# Fitting a minibinder to a Nonomuraea anti-anti-sigma factor

The surface covered on this target, an anti-anti-sigma factor from Nonomuraea, is mostly helical: a hydrophobic patch with positively charged side chains on its flanks.

Target sequence: MTNELGVSVTTYPRGVVIHLSGPLGAGAAQRLGEALAAVDERATPAVILDLEQVPACDVQGMGAIIAAMKHAARRDIRLIMAAAGPPVARAVERHGLTERAELRHSVREAVAELEG

Starting minibinder: SEELEEEIREQLEDIKSMAAQLAELIKVQENPERKRALREMYRAGKKFLRKYAETGEVDIEEFKRIIMGMHDVIYEFGPDELEEVERRLAEAQ

Structure prediction before any mutation:
Amino acid sequence: MTNELGVSVTTYPRGVVIHLSGPLGAGAAQRLGEALAAVDERATPAVILDLEQVPACDVQGMGAIIAAMKHAARRDIRLIMAAAGPPVARAVERHGLTERAELRHSVREAVAELEG
Amino acid sequence: SEELEEEIREQLEDIKSMAAQLAELIKVQENPERKRALREMYRAGKKFLRKYAETGEVDIEEFKRIIMGMHDVIYEFGPDELEEVERRLAEAQ
């Protein structure tokens, strides 16, 4: 089954980085949900969503992010969004998520917080 | 003003897209309480679009409340359920 959103995972001692590539849209909730379901919260209390390679986010993509935030919260997993470009950042603000979301400028910054 | 017009267009498209999802969820929802919640958000979205058609203006805070309410009722469904709705939307055209 083929889709536009690429997902890859990098594991660190204190967290997991989920690297997203391509537009966040239809099908994103399933792809991101599968990636989060694979995370073992006993070993990894934090997840970083790497948004550097995400050039666009429509309303279904925002739904996928909201679903991911709810999924992580239910499991007491800290979810950090990193490296969001202007289109994604605007979508987050447009949908009123600024106060709910934990944002960082880069993946390196987010990872440093987990390891430091 | 071109940036403002684009932002309004994006807001309207967001509401229209989610209303289409709500319409499909309403068709398949058998729980009366959940069906009522879906219908309320569907109507809220349609009212927002009508208000824009009548006034030409968008209230940003109203948009945020409606879109978050729509997200809340839609994404109480699991990923498998939402995938099926997306499939139905593609078929219904």
């Amino acid at each position: 089954m083929t889709n536009e959103l690429g997902v890859s995972v990098t594991t660190y001692p204190r967290g997991v980085v989920i690297h997203l590539s391509g537009p966040l849209g239809a099908g994103a909730a399933q792809r991101l949900g599968e990636a989060l379901a694979a995370v073992d919260e006993r070993a990894t209390p934090a997840v970083i969503l790497d948004l550097e390679q995400v050039p666009a986010c429509d309303v279904q993509g925002m739904g996928a992010i909201i679903a991911a935030m709810k999924h992580a919260a239910r499991r007491d997993i800290r979810l950090i969004m990193a490296a969001a470009g202007p289109p994604v950042a605007r979508a987050v603000e447009r949908h009123g998520l600024t106060e709910r979301a934990e944002l960082r400028h880069s993946v390196r910054e987010a990872v440093a917080e987990l390891e430091g | 003003s071109e940036e403002l017009e684009e932002e309004i267009r994006e807001q309207l498209e967001d509401i229209k897209s989610m209303a289409a999802q709500l319409a499909e969820l309403i068709k398949v929802q058998e729980n009366p309480e959940r069906k009522r919640a879906l219908r309320e958000m569907y109507r809220a979205g349609k009212k927002f679009l009508r208000k824009y058609a009548e006034t030409g203006e968008v209230d940003i805070e109203e948009f945020k409340r409606i879109i978050m309410g729509m997200h809340d009722v839609i994404y109480e469904f699991g990923p498998d359920e939402l995938e099926e709705v997306e499939r139905r939307l593609a078929e219904a055209q």

All structures and binding effects described here were predicted by computation, not measured at the bench.

In the starting model, the binder's third helix lay across the target's Val59, Met62, Ile66 and His95, and paired its Asp72 and Glu76 with the target's Lys70. The first helix brought Glu10 and Asp14 to the target's Arg94. Each variant was built on the best design so far, called the parent, and compared with it.

## 1. p.Arg34Lys

The p.Arg34Lys mutation gave no change in predicted binding. Position 34 sat in the binder's second helix, where neither arginine nor lysine kept up any contact with the target, and the swap conserved the positive charge. The starting design remained the parent.

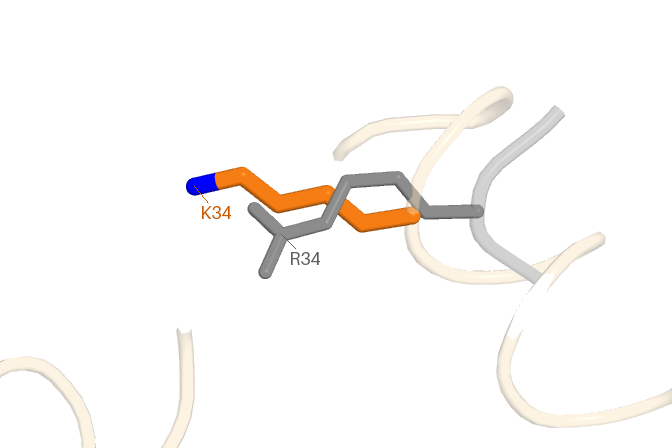
Close-up of p.Arg34Lys, with the old side chain gray and the new one orange; target residues, blue in other close-ups, are too distant to appear. Throughout, dashed lines are the polar contacts of just the one model drawn; the discussion ignores those that don't recur across predictions.

## 2. p.Glu7Asp

In silico, the p.Glu7Asp variant's affinity was on par with the parent's. Neither acid at this first-helix position engaged the target consistently. Elsewhere, hydrogen bonds appeared from the binder's Ser17 to the target's Gln60 and from the binder's Glu86 to the target's Gly27 backbone, without evident benefit. Glu7 stayed.

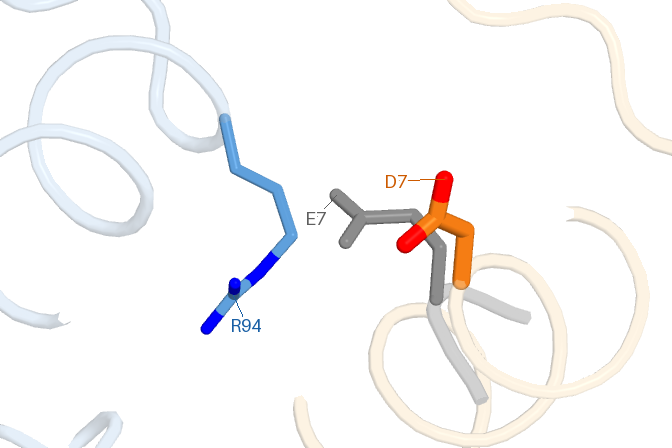
The p.Glu7Asp mutation beside the target's Arg94.

## 3. p.Phe63Leu

Introducing p.Phe63Leu sharply decreased the binder's predicted affinity. Phe63, in the third helix, had rested against the target's Arg94. The variant could not be placed reliably, so its contacts were unknown, but a flat aromatic ring probably offered the arginine a broader surface than leucine could. Phe63 was kept.

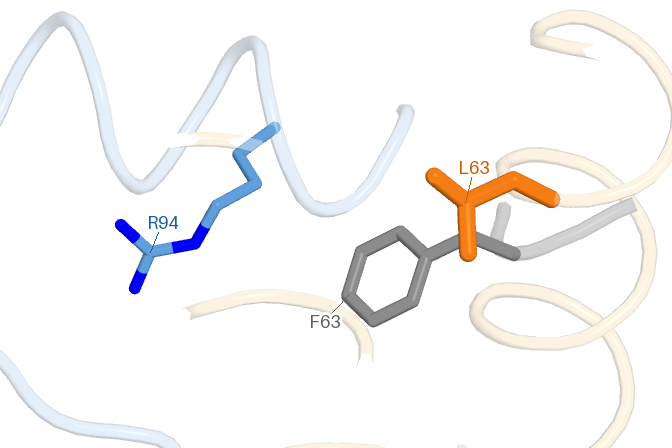
The p.Phe63Leu mutation with the target's Arg94.

## 4. p.Met18Leu

The prediction flagged p.Met18Leu as probably neutral for affinity. Leucine took over methionine's first-helix contact with the target's Val59, suggesting that either hydrophobic side chain could cover it. The binder's Ser17 and Gln21 gained hydrogen bonds to the target's Gln60, while the binder's His71 lost its packing against the target's His95. The parent was unchanged.

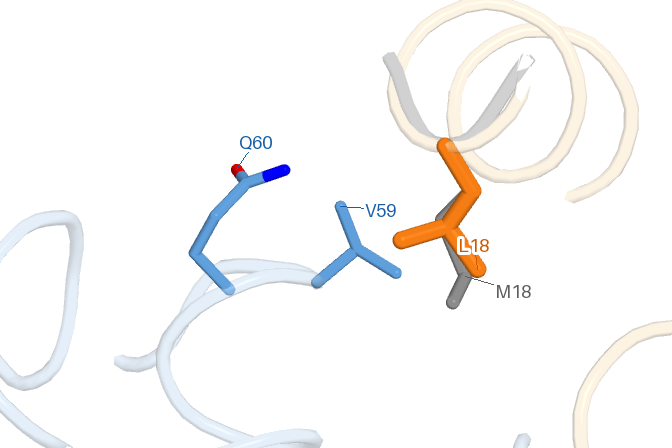
The p.Met18Leu mutation near the target's Val59 and Gln60.

## 5. p.Tyr75Arg

Predicted binding with p.Tyr75Arg worsened greatly. Tyr75, in the binder's third helix, had lain over the target's Gly63, and no dependable arrangement emerged for the arginine variant. A positive charge so near the target's Lys70 was a plausible cause, though only an inference. The mutation was dropped.

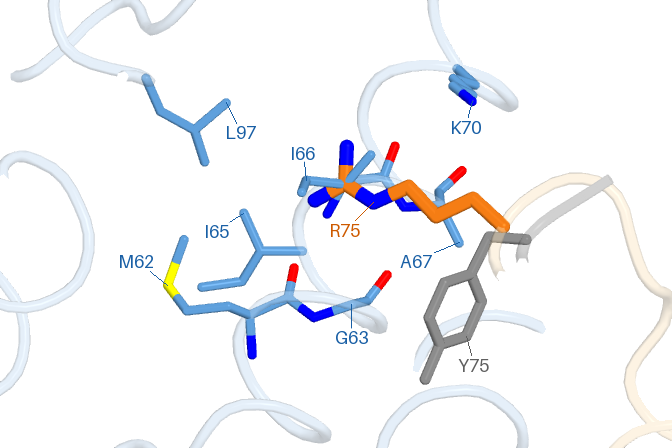
The p.Tyr75Arg variant laid onto the parent's pose, with target residues including Gly63, Ile66, Ala67 and Lys70.

## 6. p.Glu10Ala + p.Glu40Lys

Following p.Glu10Ala + p.Glu40Lys, the binder was expected to bind more tightly. In the first helix, Ala10 replaced a salt bridge to the target's Arg94 with simple packing. Position 40, in the second helix, had no lasting target contact before or after.

Farther away, the binder's Tyr75 shifted from the target's Gly63 to its Lys70, and the binder's Glu86 picked up the target's Gln60 and a hydrogen bond to its Gly27 backbone. That wider footprint may have helped, but neither mutation could be credited alone. Both were carried forward in the new parent.

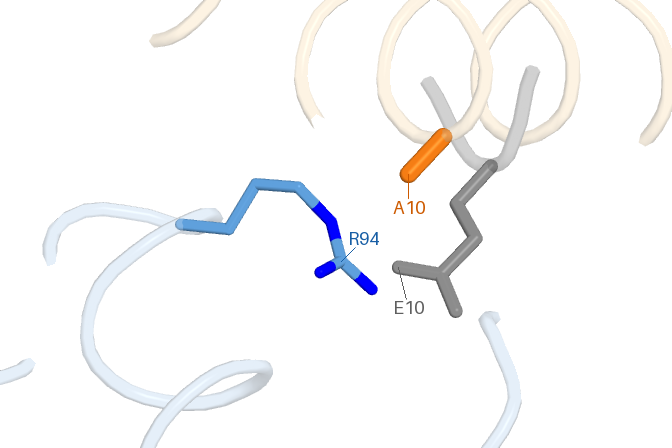
The p.Glu10Ala mutation beside the target's Arg94.

## 7. p.Gln21Asp + p.Phe63Met

The pair p.Gln21Asp + p.Phe63Met made a far worse predicted binder. Gln21, in the first helix, had only grazed the target's Gln60, whereas Phe63 had supported the target's Arg94. The new complex was too uncertain to interpret. Losing the ring again seemed the likelier cause, given the leucine result, although Asp21 may have contributed. Neither was kept.

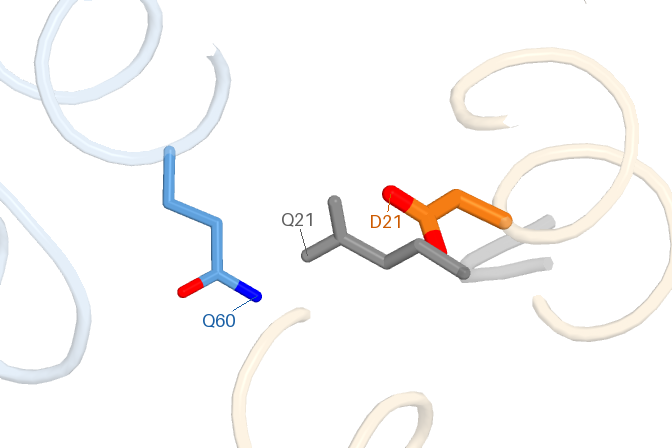
The p.Gln21Asp mutation near the target's Gln60.

## 8. p.Glu7Lys + p.Tyr75Phe

In silico, affinity declined relative to the parent with p.Glu7Lys + p.Tyr75Phe. The binder's Glu7 had brushed the target's Arg94, while Lys7 found no stable partner. Phe75 still lay against the target's Ala67 and Lys70 but, lacking a hydroxyl, merely touched the target's Arg74 where tyrosine had hydrogen-bonded. The binder's Glu86 also left the target's Gln60. Charge repulsion, the missing hydroxyl or both could have been responsible, and the parent stood.

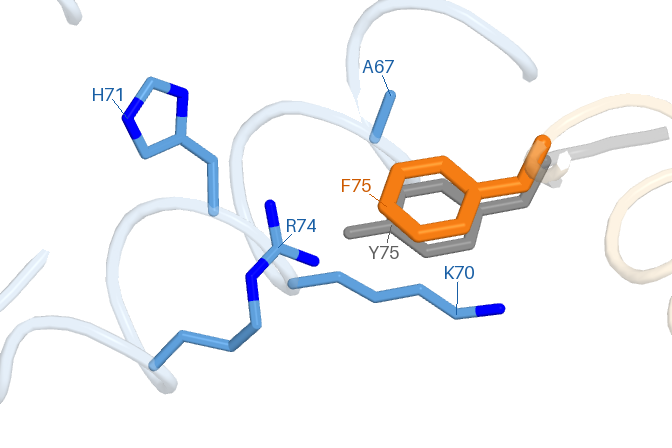
The p.Tyr75Phe mutation among the target's Ala67, Lys70, His71 and Arg74.

## 9. p.Glu7Phe

Introducing p.Glu7Phe greatly decreased the computed affinity. Glu7 had made only glancing contact with the target's Arg94, yet the variant had no convincing docked position. So slight a contact did not explain so large an effect. Glutamate was retained.

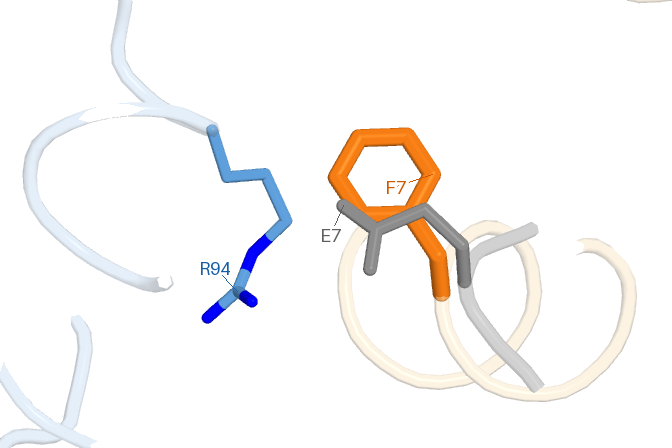
The p.Glu7Phe variant laid onto the parent's pose, beside the target's Arg94.

## 10. p.Asp72Asn

The prediction flagged p.Asp72Asn as an affinity gain. In the third helix, a salt bridge to the target's Lys70 became a hydrogen bond from a neutral amide of similar size. The binder's Ser17 gained a hydrogen bond to the target's Gln60, which the binder's Glu86 no longer touched, and the binder's His71 settled against the target's Val59. The benefit may have come from this overall reseating as much as from the amide itself. This variant became the parent.

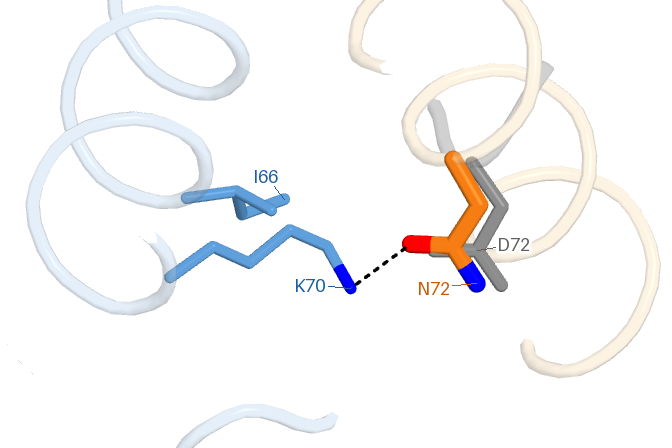
The p.Asp72Asn mutation with the target's Ile66 and Lys70.

## 11. p.Glu7Phe

Modelled binding with p.Glu7Phe worsened severely on the Asn72 parent. Here the binder's Glu7 had been properly packed against the target's Arg94, so there was a clearer contact to disturb. The phenylalanine's own contacts could not be established, and the mutation was discarded.

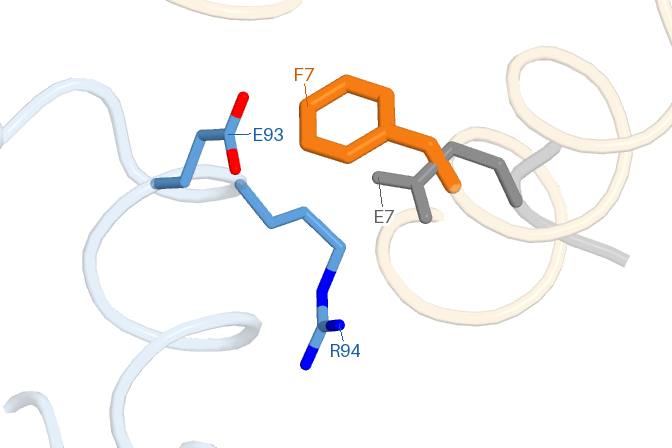
The p.Glu7Phe variant superposed on the parent's pose, near the target's Glu93 and Arg94.

## 12. p.Tyr75Thr

Following p.Tyr75Thr, the binder was predicted to hold the target more tightly. Tyrosine had leaned on the target's Ala67 and Lys70 and reached out to hydrogen-bond with its Arg74. Threonine instead nestled against the target's Gly63, Ile66 and Ala67 and hydrogen-bonded to its Lys70. Glycine and alanine leave a shallow hollow on a helix, which probably suited a short, branched side chain that still offered a hydroxyl.

The binder's Glu86 regained the target's Gln60. In exchange, the binder's Ser17 and Asn72 lost their earlier hydrogen bonds, and its His71 came off the target's Val59. Thr75 was carried forward.

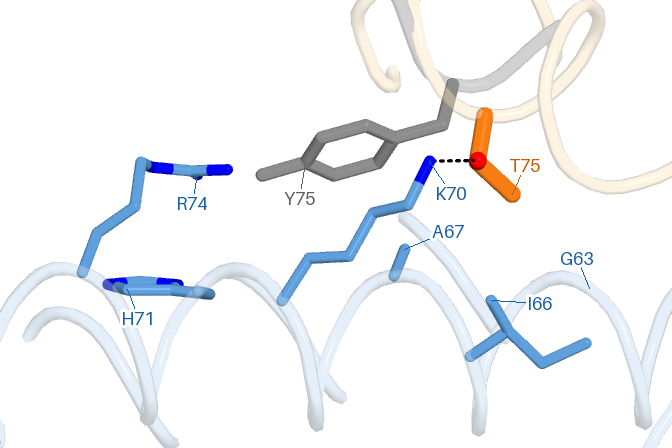
The p.Tyr75Thr mutation among target residues including Gly63, Ile66, Ala67, Lys70 and Arg74.

## 13. p.Glu7Phe

On the Thr75 parent, p.Glu7Phe gave a much worse predicted binder. Glu7 had again rested on the target's Arg94, and again the variant yielded no trustworthy complex. Since aspartate had been tolerated, the position seemed to prefer an acid to a bulky hydrophobic ring beside this basic part of the target.

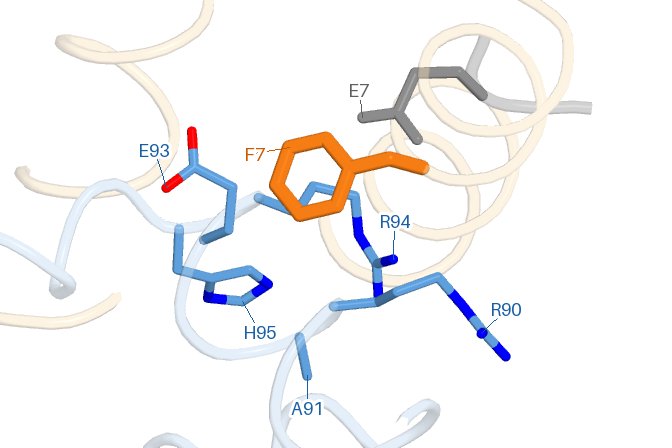
The p.Glu7Phe variant laid onto the parent's pose, with target residues including Arg90, Glu93, Arg94 and His95.

## 14. p.Glu86Lys

In silico, the p.Glu86Lys variant's affinity fell below the parent's. From the fourth helix, Glu86 had touched the target's Ala26 and Gln60 and hydrogen-bonded to its Gly27 backbone; lysine held none of these. A carboxylate can accept a hydrogen bond from a backbone amide and lysine cannot, which may explain the release.

The binder's Thr75 also lost the target's Gly63. A new salt bridge from the binder's Glu7 to the target's Arg94 and a hydrogen bond from the binder's Asn72 to the target's Lys70 did not compensate. Glu86 stayed.

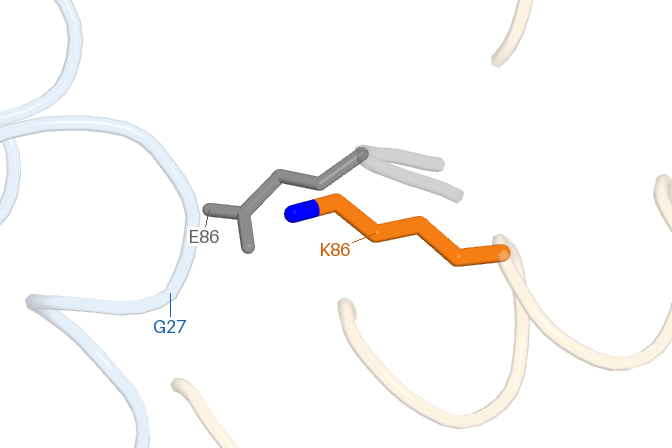
The p.Glu86Lys mutation near the target's Gly27, with the parent laid onto the variant's pose.

## 15. p.Asp14Ile

Introducing p.Asp14Ile cut the predicted affinity drastically. Asp14, in the first helix, had contacted the target's Val59, formed a salt bridge with its Arg94 and hydrogen-bonded to its His95. The variant's placement was unresolved, but an isoleucine side chain can supply neither polar interaction, which probably accounted for the loss. Aspartate was kept.

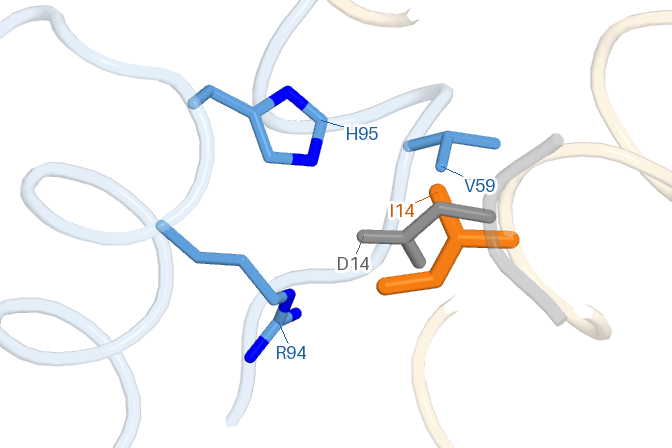
The p.Asp14Ile variant laid onto the parent's pose, with the target's Val59, Arg94 and His95.

## 16. p.Glu7Phe + p.Glu86Asn

The prediction flagged p.Glu7Phe + p.Glu86Asn as a large affinity loss. In the parent, Glu7 had met the target's Arg94, and Glu86 the target's Ala26, Gly27 and Gln60. No credible binding mode remained. Because p.Glu7Phe alone had already produced a large predicted loss, this said little about Asn86. Both were dropped.

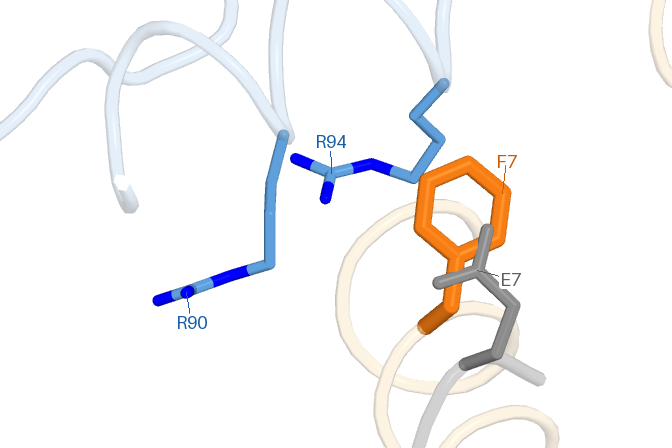
The p.Glu7Phe mutation near the target's Arg90 and Arg94, with the variant laid onto the parent's pose.

## 17. p.Asn72Asp

Predicted binding with p.Asn72Asp held. This reversion restored the salt bridge to the target's Lys70 in place of a backbone hydrogen bond. Asparagine's earlier advantage therefore seemed to depend on context, perhaps fading once the binder's Thr75 bonded to the same lysine. The parent kept Asn72.

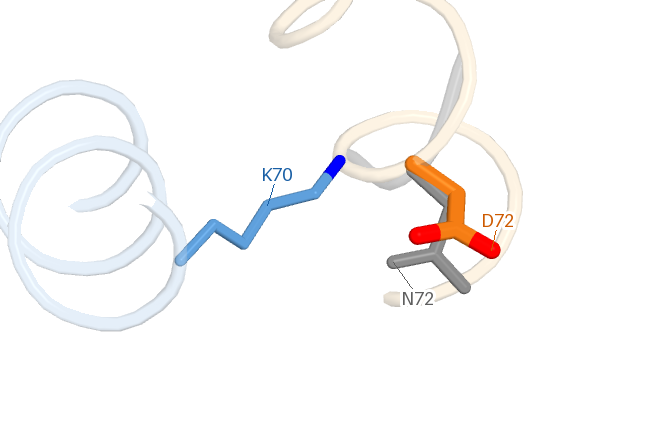
The p.Asn72Asp mutation beside the target's Lys70.

## 18. p.Gln21Leu + p.Asp59Thr

Following p.Gln21Leu + p.Asp59Thr, the binder was expected to bind less tightly. Gln21 had skimmed the target's Val59 and Gln60, while Leu21 made no persistent contact. The binder's position 59, in a loop, stayed off the interface with either residue, and its Thr75 lost the target's Gly63. These small changes neither explained the decline well nor singled out one mutation. The parent was retained.

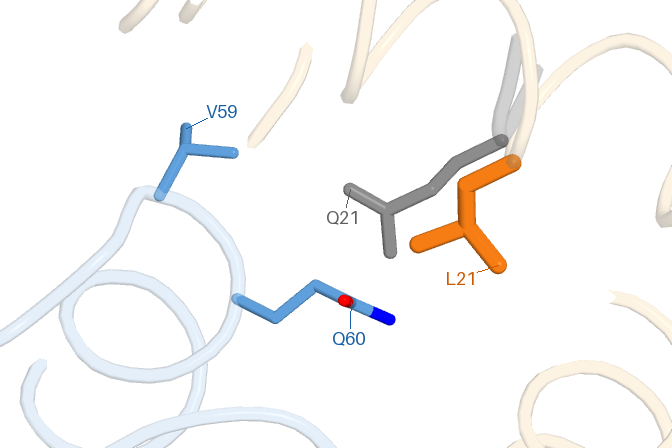
The p.Gln21Leu mutation near the target's Val59 and Gln60.

## 19. p.Ala10Glu

The p.Ala10Glu reversion gave no appreciable change in predicted binding. Glutamate preserved alanine's packing against the target's Arg94 and restored the salt bridge, which may have been worth little because charges pay to shed water when they pair. Alanine was thus dispensable in this background, although that did not prove Lys40 had caused the earlier gain. Ala10 remained.

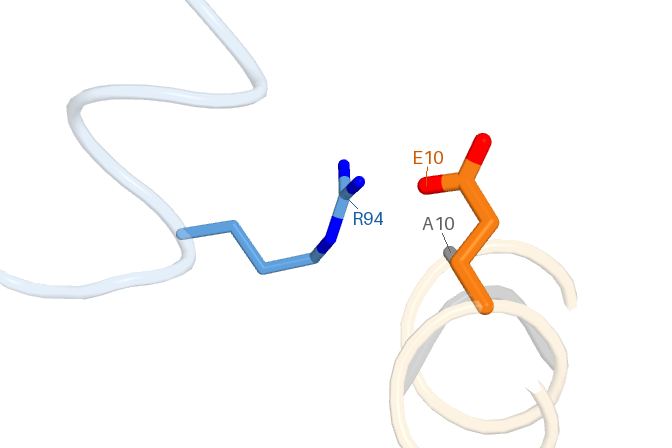
The p.Ala10Glu mutation beside the target's Arg94.

## The best design and what the target favored

The best design came from variant 12. It carried p.Glu10Ala + p.Glu40Lys + p.Asp72Asn + p.Tyr75Thr and was predicted to bind far better than the starting design, with a confidently modelled interface.

Final sequence: SEELEEEIRAQLEDIKSMAAQLAELIKVQENPERKRALRKMYRAGKKFLRKYAETGEVDIEEFKRIIMGMHNVITEFGPDELEEVERRLAEAQ

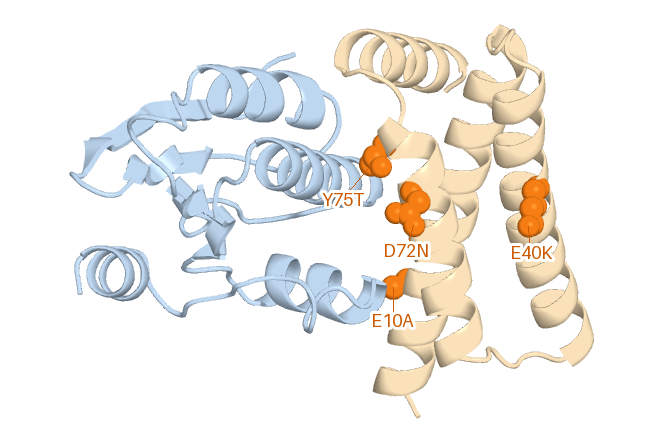
The whole final complex, with the target pale blue, the binder pale orange and side chains that differ from the start as orange spheres.

Around the target's Arg94, the predictions favored an aspartate at binder position 14 that also reached the target's His95, an aromatic ring at 63 and an acid at 7. Binder position 10 accepted alanine or glutamate, and 18 covered the target's Val59 with methionine or leucine. The binder's Ile67, Met68 and His71 occupied the central patch and its Glu76 paired with the target's Lys70, although no mutation tested these.

At binder position 75, the predictions favored a small, hydroxyl-bearing threonine over the target's Gly63, Ile66 and Ala67. With that in place, either asparagine or aspartate served at 72, and glutamate at 86 tied the fourth helix to the target's Gly27 loop. On the binder, they argued against phenylalanine at 7, isoleucine at 14, losing the ring at 63, and a positive charge at 75 or 86.